# Antibody Fv design against an ABM domain-containing protein

Target, an ABM domain-containing protein: MLIQTRSMVIEKGHSDKVLERFNGPTPVVDMPGLIDFSVMVNKKSKEHEEVMVLIRWESEEAWKNWEKSDAHIQGHRNKRGQEKPAYLISTTVNMYEVQTVKTGTGTVQQ

Starting Fv, numbered sequentially along each chain: VH: QVQLVQSGAEVKKPGASVKVSCKASGYTGFRDWVNWVRQAPGQGLEWMGEIYVSVGAAYYDEKFQGRVTMTRDTSISTAYMELSRLRSDDTAVYYCARGLDDFLAYSTYWGQGTTVTVSS VL: DIQMTQSPSFLSASVGDRVTITCRASQSVSDQLAWYQQKPEKAPKRLIYKASNLVSGVPSRFSGSGSGTEFTLTISSLQPEDFATYYCQQAYGATITFGQGTKLEIK

Backbone model:
């Protein structure tokens, strides 16, 4: 299991613009081997806001298949002529190989 | 901030090869798109190709197909461009331009350039 | 490849002048057109993206217009630091191409 995180540091008062972009179609969620895709926000800092995207993949192979896909490559080509919005201060991407998973004992999955 | 540092100037003979490096600092890029652009003395900018650092997929302009190889080493955040069978008209400054591709935006940074001189 | 042709190739102007540089594409590039400024011995710097959008931190005297095959870069009142070479760049196709450049010099 592989987890990718994307931490976006956002100018104060602008994270709602970022969150709205995830209300539409998200091609990566249709990929085989994607477990889930979570969008999270942290507004506690007085200076900035943070939006975090967390993507869980069944395997590195599933993630690599997305990275090679026509949808992903065309997404890159469509973005070549763009600039980041002024309210997006920085983006940090991390990849984690999951070592241990513990499931909550109060929930029964089918 | 992301900074791109390229390898130093090179002097080569016709028929040799050159390998230019481009290292990113201040960012551990898994998802970088690295473009290579050259500029001959007194001439305009010429795109050579791009590589997706994550999986190592490379795409070259037709003019350079068969002579250029773009590679990377993700452990040291470095991309490489190798040009073979050098000719005198390959004398140029070679730039890397590194783009971060995320869900929201695309940011582009340029290296300082690497001078390659090809002379008999 | 999509050919990008700039006009003029060379321009002589004075501080305070209004200048216009044009770029023509051999086929439609939609709005996927950028303008770059390059000073001697420096890497290019993007000024305009998507034909008309000003890059953050670029002075408002720079503006871009056009779509499809015809594009313009305008500097409303030249400053001493604006004397440089300017390139248009398309990113619509599978490849990226630049115009041949316009060298802007002091009159």
């Amino acid at each position: 299991m592989l987890i990718q995180t994307r931490s976006m540091v956002i100018e104060k008062g602008h994270s709602d613009k970022v969150l709205e972009r995830f209300n539409g179609p998200t091609p990566v969620v249709d990929m085989p081997g994607l477990i889930d895709f979570s969008v999270m926000v942290n507004k506690k800092s007085k200076e900035h806001e943070e939006v975090m995207v967390l993507i869980r993949w069944e395997s590195e192979e599933a993630w690599k298949n997305w990275e090679k896909s026509d949808a992903h490559i065309q997404g890159h080509r469509n973005k070549r002529g763009q600039e980041k919005p002024a309210y997006l201060i920085s983006t940090t991407v991390n990849m984690y190989e999951v070592q241990t998973v513990k499931t909550g004992t109060g929930t029964v999955q089918q | 901030q992301v900074q791109l540092v390229q390898s130093g100037a090179e002097v080569k003979k016709p028929g040799a090869s050159v390998k230019v490096s481009c290292k990113a600092s201040g960012y551990t890029g898994f998802r970088d798109w690295v473009n290579w652009v050259r500029q001959a003395p007194g001439q305009g900018l010429e795109w050579m190709g791009e590589i997706y650092v994550s999986v190592g997929a490379a795409y070259y302009d037709e003019k350079f197909q068969g002579r250029v190889t773009m590679t990377r080493d993700t452990s040291i955040s470095t991309a490489y461009m190798e040009l073979s069978r050098l000719r005198s008209d390959d004398t140029a400054v070679y730039y890397c331009a590194r783009g971060l591709d995320d869900f929201l935006a695309y940011s582009t940074y340029w290296g300082q350039g690497t001078t390659v001189t090809v002379s008999s | 490849d999509i050919q990008m042709t700039q006009s003029p190739s060379f321009l002589s102007a004075s501080v305070g002048d209004r200048v216009t540089i044009t770029c023509r594409a051999s086929q439609s590039v939609s709005d996927q057109l950028a303008w770059y400024q390059q000073k001697p011995e420096k890497a290019p710097k993007r000024l305009i993206y998507k034909a008309s959008n000003l890059v953050s931190g670029v002075p408002s005297r720079f503006s871009g217009s056009g779509s499809g095959t015809e594009f313009t870069l305008t500097i409303s009142s030249l400053q001493p630091e604006d004397f440089a070479t300017y390139y248009c760049q398309q990113a619509y196709g599978a490849t990226i191409t630049f115009g041949q450049g316009t060298k802007l010099e002091i009159k």

All structures and binding outcomes here are computed predictions, not measurements.

## CDR-H2 and the CDR-H3 tip

Against the starting design, the heavy-chain S54→Y mutant loses on predicted affinity. Serine hydrogen-bonds to target E67, whereas tyrosine cannot be placed reliably. The ring may be too bulky for this spot.

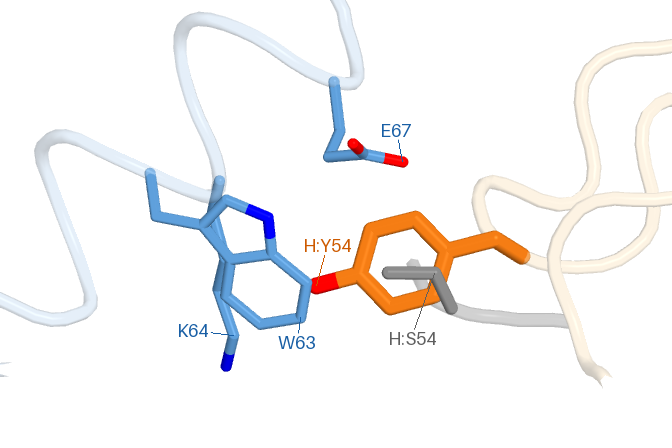
Heavy-chain S54→Y, with the old side chain gray, the new one orange, and target W63, K64 and E67 blue. Each close-up shows one of several predicted models, with close polar atoms joined by dashes; a bond that most other predictions lack is treated as absent in the text.

Heavy-chain F103→Y with light-chain Y49→F and T95→D is predicted to make the Fv bind worse. Heavy-chain F103 nestles among target R6, F22, F37 and V53, light-chain Y49 meets target Q82 and E83, and light-chain T95 grazes target R80. A hydroxyl may suit the largely apolar F103 site poorly, but the new geometry is uncertain and no mutation is isolated.

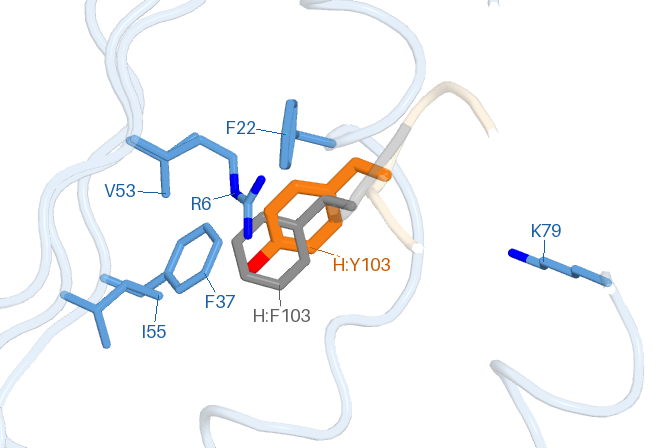
Heavy-chain F103→Y with target R6, F22, F37 and V53.

Predicted affinity for heavy-chain Y52→L is greatly improved, and this mutant becomes the incumbent. Leucine gives up tyrosine's hydrogen bond to target E67 but still lies against E67 and H72. Heavy-chain S54 now also rests on E67, while light-chain A94 loses a backbone hydrogen bond to target R80. The smaller side chain plausibly lets CDR-H2 fit the helical surface better.

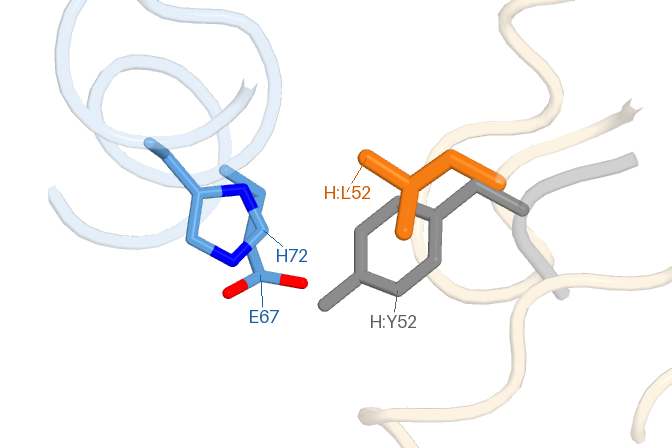
Heavy-chain Y52→L with target E67 and H72.

## CDR-H1 and the target's helical face

Heavy-chain G29→F leaves the modelled hold neither tighter nor looser, and the incumbent stays. Neither residue makes sustained contact with the target.

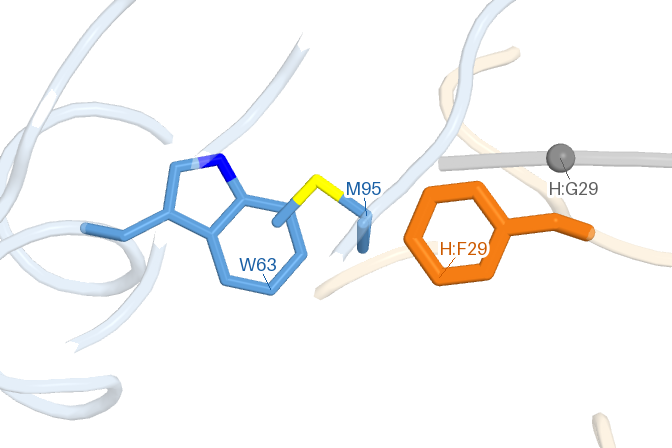
Heavy-chain G29→F with target W63 and M95.

After heavy-chain W33→Y and A105→E with light-chain A91→D, the interface is predicted to be far less stable. Heavy-chain Y33 keeps target H76 but trades contact with I73 for a hydrogen bond to H72, and heavy-chain E105 still meets target K84. Light-chain residue 91 shifts from target R80 to R77. Despite new polar contacts elsewhere, heavy-chain L52 and S54 lose their packing, which may account for the cost.

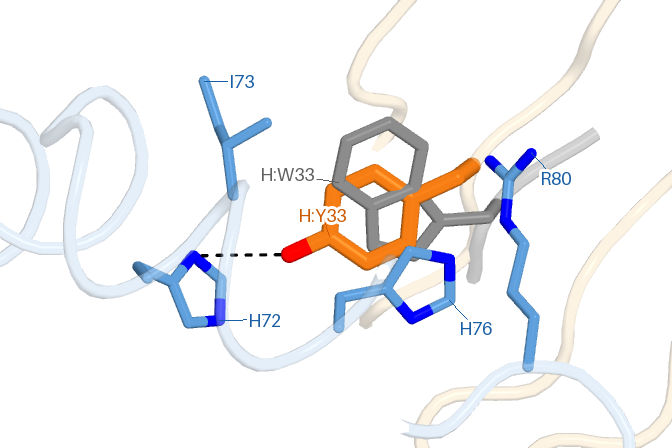
Heavy-chain W33→Y with target H72, I73 and H76.

## CDR-H3 and its surroundings

Modelling suggests that heavy-chain Y59→Q and D101→G with light-chain A94→Y greatly hinder recognition. In the incumbent, these positions respectively touch target I73, form a salt bridge to K79 and a backbone hydrogen bond to R6, and skim R77 and R80. Lost packing or charge pairing could matter, but the mutant has no dependable structure.

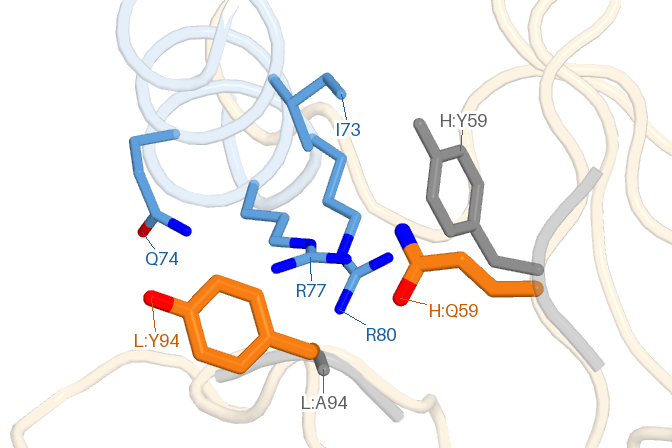
Light-chain A94→Y and heavy-chain Y59→Q, overlaid on the earlier pose, with target I73, R77 and R80.

Against the incumbent, heavy-chain F103→E loses on predicted affinity. Glutamate retains target R6 and F22 and gains a salt bridge to R6, but no longer reaches F37 or V53. Heavy-chain D101 also loses its backbone hydrogen bond to R6. The charge pair apparently cannot repay the lost hydrophobic burial.

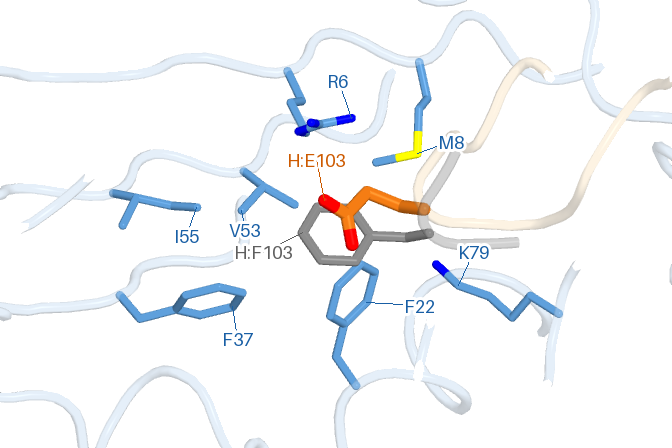
Heavy-chain F103→E with target R6, F22, F37 and V53.

Heavy-chain E50→D and Y106→H with light-chain Y49→D are expected to make binding far worse. Heavy-chain E50 bonds to target H76 and R80, heavy-chain Y106 covers target H76, K79 and R80, and light-chain Y49 lines target G81 to E83. The shorter replacements may not reach these partners, though their placement is unresolved.

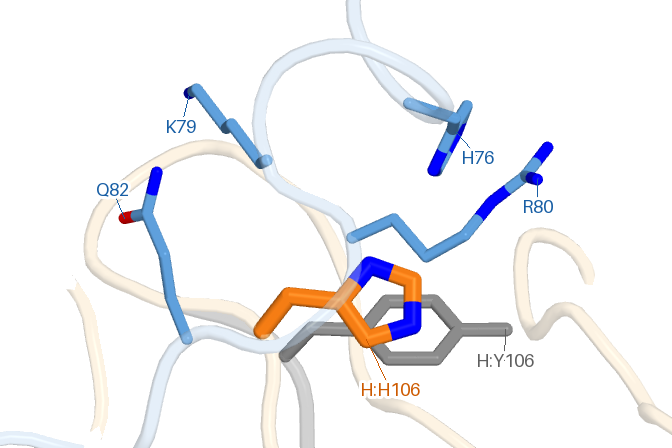
Heavy-chain Y106→H with target H76, K79 and R80.

Computed affinity for heavy-chain D101→I and A105→S with light-chain V55→L is severely compromised. Isoleucine cannot keep aspartate's salt bridge to target K79, and the other mutations alter residues touching target K84 and E83, respectively. Without a trustworthy pose, the cause remains open.

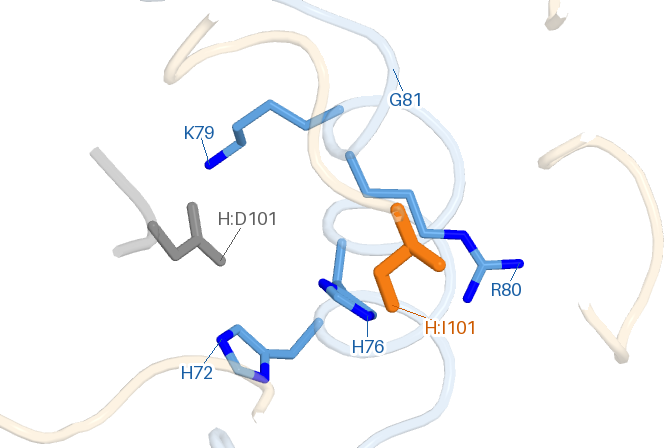
Heavy-chain D101→I, overlaid on the earlier pose, with target H76, K79 and R80.

With heavy-chain D102→P and A105→L plus light-chain I96→L, the predicted hold is much looser. Heavy-chain D102 makes a backbone hydrogen bond to target K79 and touches T91, while the other two positions meet target K84 and R80. Proline could distort the loop, but no reliable structure confirms this.

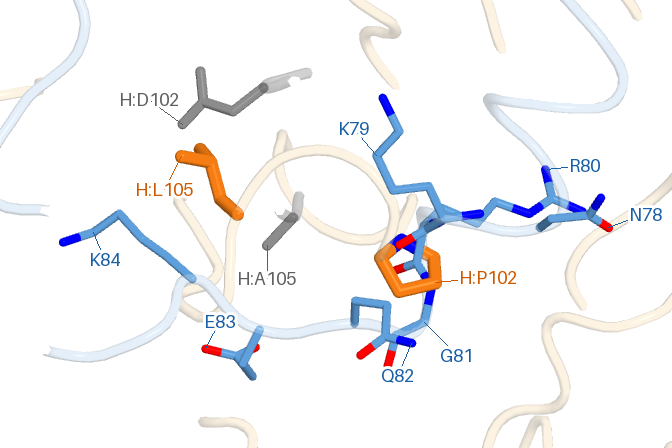
Heavy-chain D102→P and A105→L, overlaid on the earlier pose, with target N78 through K84.

The modelled interface after heavy-chain Y59→P and Y106→H with light-chain G93→N is far less stable. The tyrosines cover target I73, H76, K79 and R80, and the glycine backbone hydrogen-bonds to R80. The new arrangement is unclear, although adding proline and removing glycine could both strain the backbone.

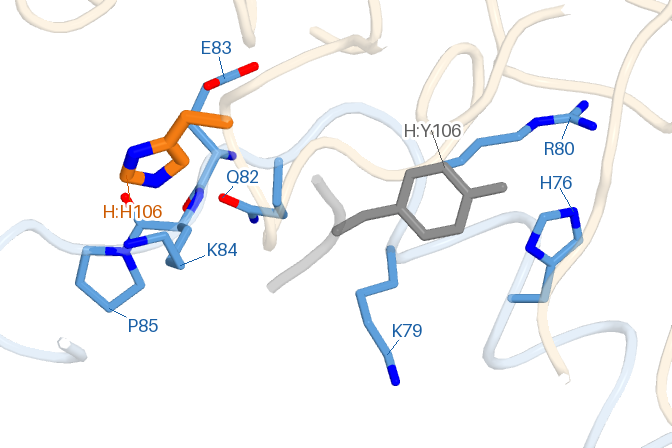
Heavy-chain Y106→H, overlaid on the earlier pose, with target H76, K79, R80 and K84.

## The rim and the target's G81–P85 loop

Modelling suggests that heavy-chain G29→F, A57→L and T108→R enhance recognition, and all three pass into the incumbent. None of the original residues has steady target contact. Now L57 leans on target K68, R108 brushes target E83, and F29, neutral on its own earlier, remains unengaged. Light-chain A94 regains its bond to target R80, while heavy-chain F103 loses target V53. Extra rim contact may help, but no single mutation can take the credit.

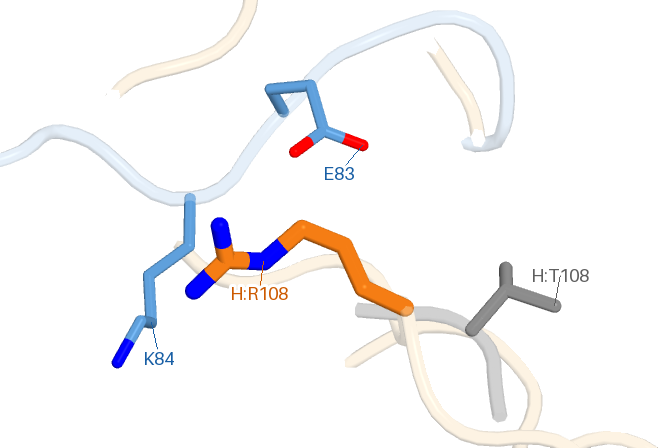
Heavy-chain T108→R with target E83 and K84.

Against the new incumbent, heavy-chain A105→K loses heavily on predicted affinity. Alanine touches target K84, whereas lysine lies against target H76, K79 and R80, and heavy-chain L104 leaves target M8 and R21. A long cation among basic residues plausibly displaces CDR-H3.

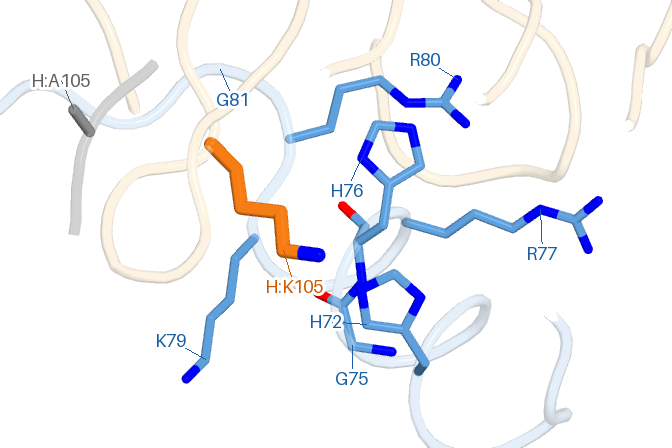
Heavy-chain A105→K, with the old binder overlaid on the new pose, beside target H76, K79 and R80.

Heavy-chain F30→T and W33→Q with light-chain Y49→F are predicted to make binding much worse. Heavy-chain F30 contacts target W63 and M95, heavy-chain W33 engages target I73 and H76, and light-chain Y49 meets target Q82 and E83. Removing two aromatic surfaces is a likely cost, though the mutant cannot be positioned with confidence.

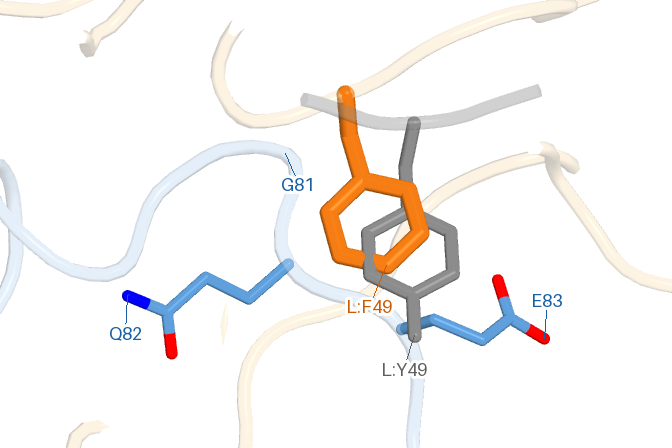
Light-chain Y49→F with target G81, Q82 and E83.

## Around target R6 and R80

Predicted affinity for heavy-chain R31→S is essentially unaltered, so the incumbent stays. Arginine forms a salt bridge with target E67 and touches V93, but sits against the like-charged R6. Serine only skims these residues, perhaps shedding attraction and repulsion in similar measure.

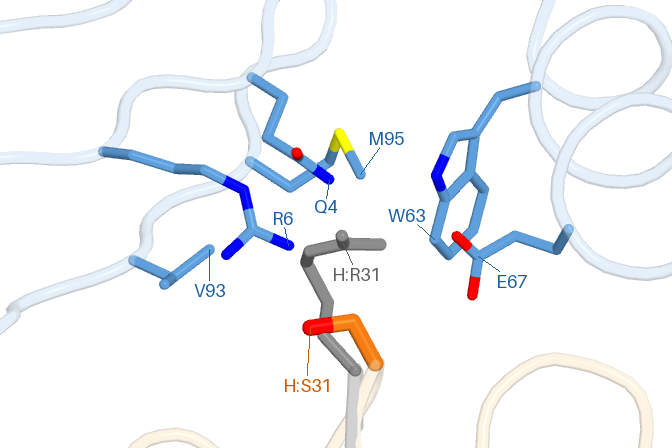
Heavy-chain R31→S with target R6, E67 and V93.

Heavy-chain R31→E and L100→G with light-chain A91→L give a tighter predicted hold and are carried forward. Glutamate forms a salt bridge with target R6 and a hydrogen bond with Q4, though it lies near the like-charged E67. Light-chain L91 settles against target R80 and G81, where alanine offered only glancing contact. Heavy-chain residue 100 has no steady contact before or after. Both new interactions could contribute, as could altered loop flexibility.

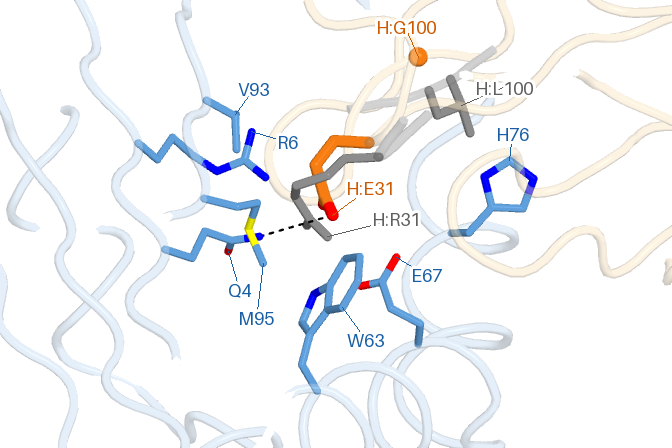
Heavy-chain R31→E and L100→G with target Q4, R6, E67 and H76.

After heavy-chain F103→I with light-chain L91→G and T95→S, the interface is predicted to be less stable. Isoleucine still meets target R6 and F22, and serine grazes target R80 as threonine does. Glycine exchanges packing against target R80 and G81 for a backbone hydrogen bond to R80. Reduced apolar surface may outweigh contacts gained elsewhere, but the contacts alone do not settle it.

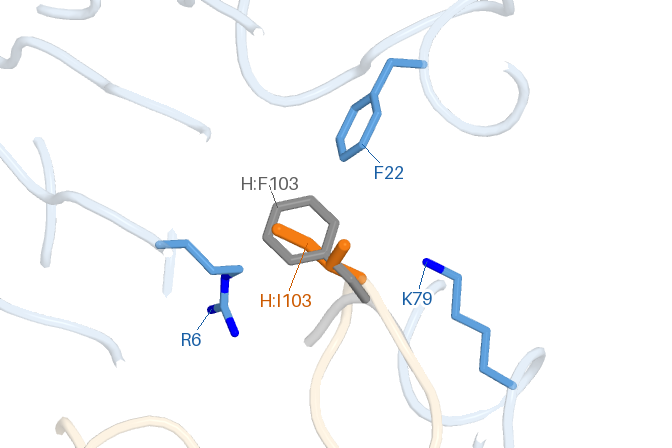
Heavy-chain F103→I with target R6, F22 and K79.

## The whole interface

The best design carries heavy-chain G29→F, R31→E, Y52→L, A57→L, L100→G and T108→R with light-chain A91→L. Its interface is modelled with confidence, and its predicted binding is far better than the starting design's.

Final sequence: VH: QVQLVQSGAEVKKPGASVKVSCKASGYTFFEDWVNWVRQAPGQGLEWMGEILVSVGLAYYDEKFQGRVTMTRDTSISTAYMELSRLRSDDTAVYYCARGGDDFLAYSRYWGQGTTVTVSS VL: DIQMTQSPSFLSASVGDRVTITCRASQSVSDQLAWYQQKPEKAPKRLIYKASNLVSGVPSRFSGSGSGTEFTLTISSLQPEDFATYYCQQLYGATITFGQGTKLEIK

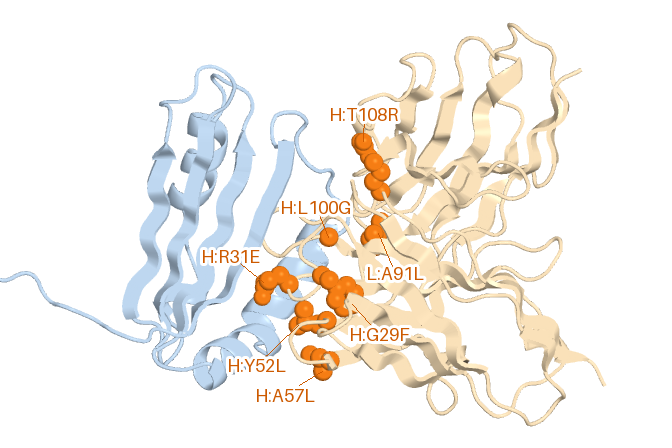
The final complex, with the target pale blue, the binder pale orange, and side chains that differ from the start as orange spheres.

On the helical face, the predictions most clearly favor leucine over tyrosine at heavy-chain 52, against target E67 and H72. Nearby, they favor a small polar residue at heavy-chain 54. Grouped mutations also support keeping aromatic heavy-chain W33 against target I73 and H76, and acidic heavy-chain E50 paired with target R80.

Around target R6 and F22, they favor phenylalanine at heavy-chain 103. Glutamate at heavy-chain 31, facing R6, appears suitable, as do leucines at heavy-chain 57 and light-chain 91, which finish against target I73 and R80 respectively. The evidence for these three comes only from combinations.

The predictions argue against glutamate at heavy-chain 103, lysine in place of the small heavy-chain A105, and tyrosine at heavy-chain 54. More tentatively, they discourage adding prolines to the binding loops, removing heavy-chain D101, or trimming the aromatics at heavy-chain 30, 59 and 106 and light-chain 49.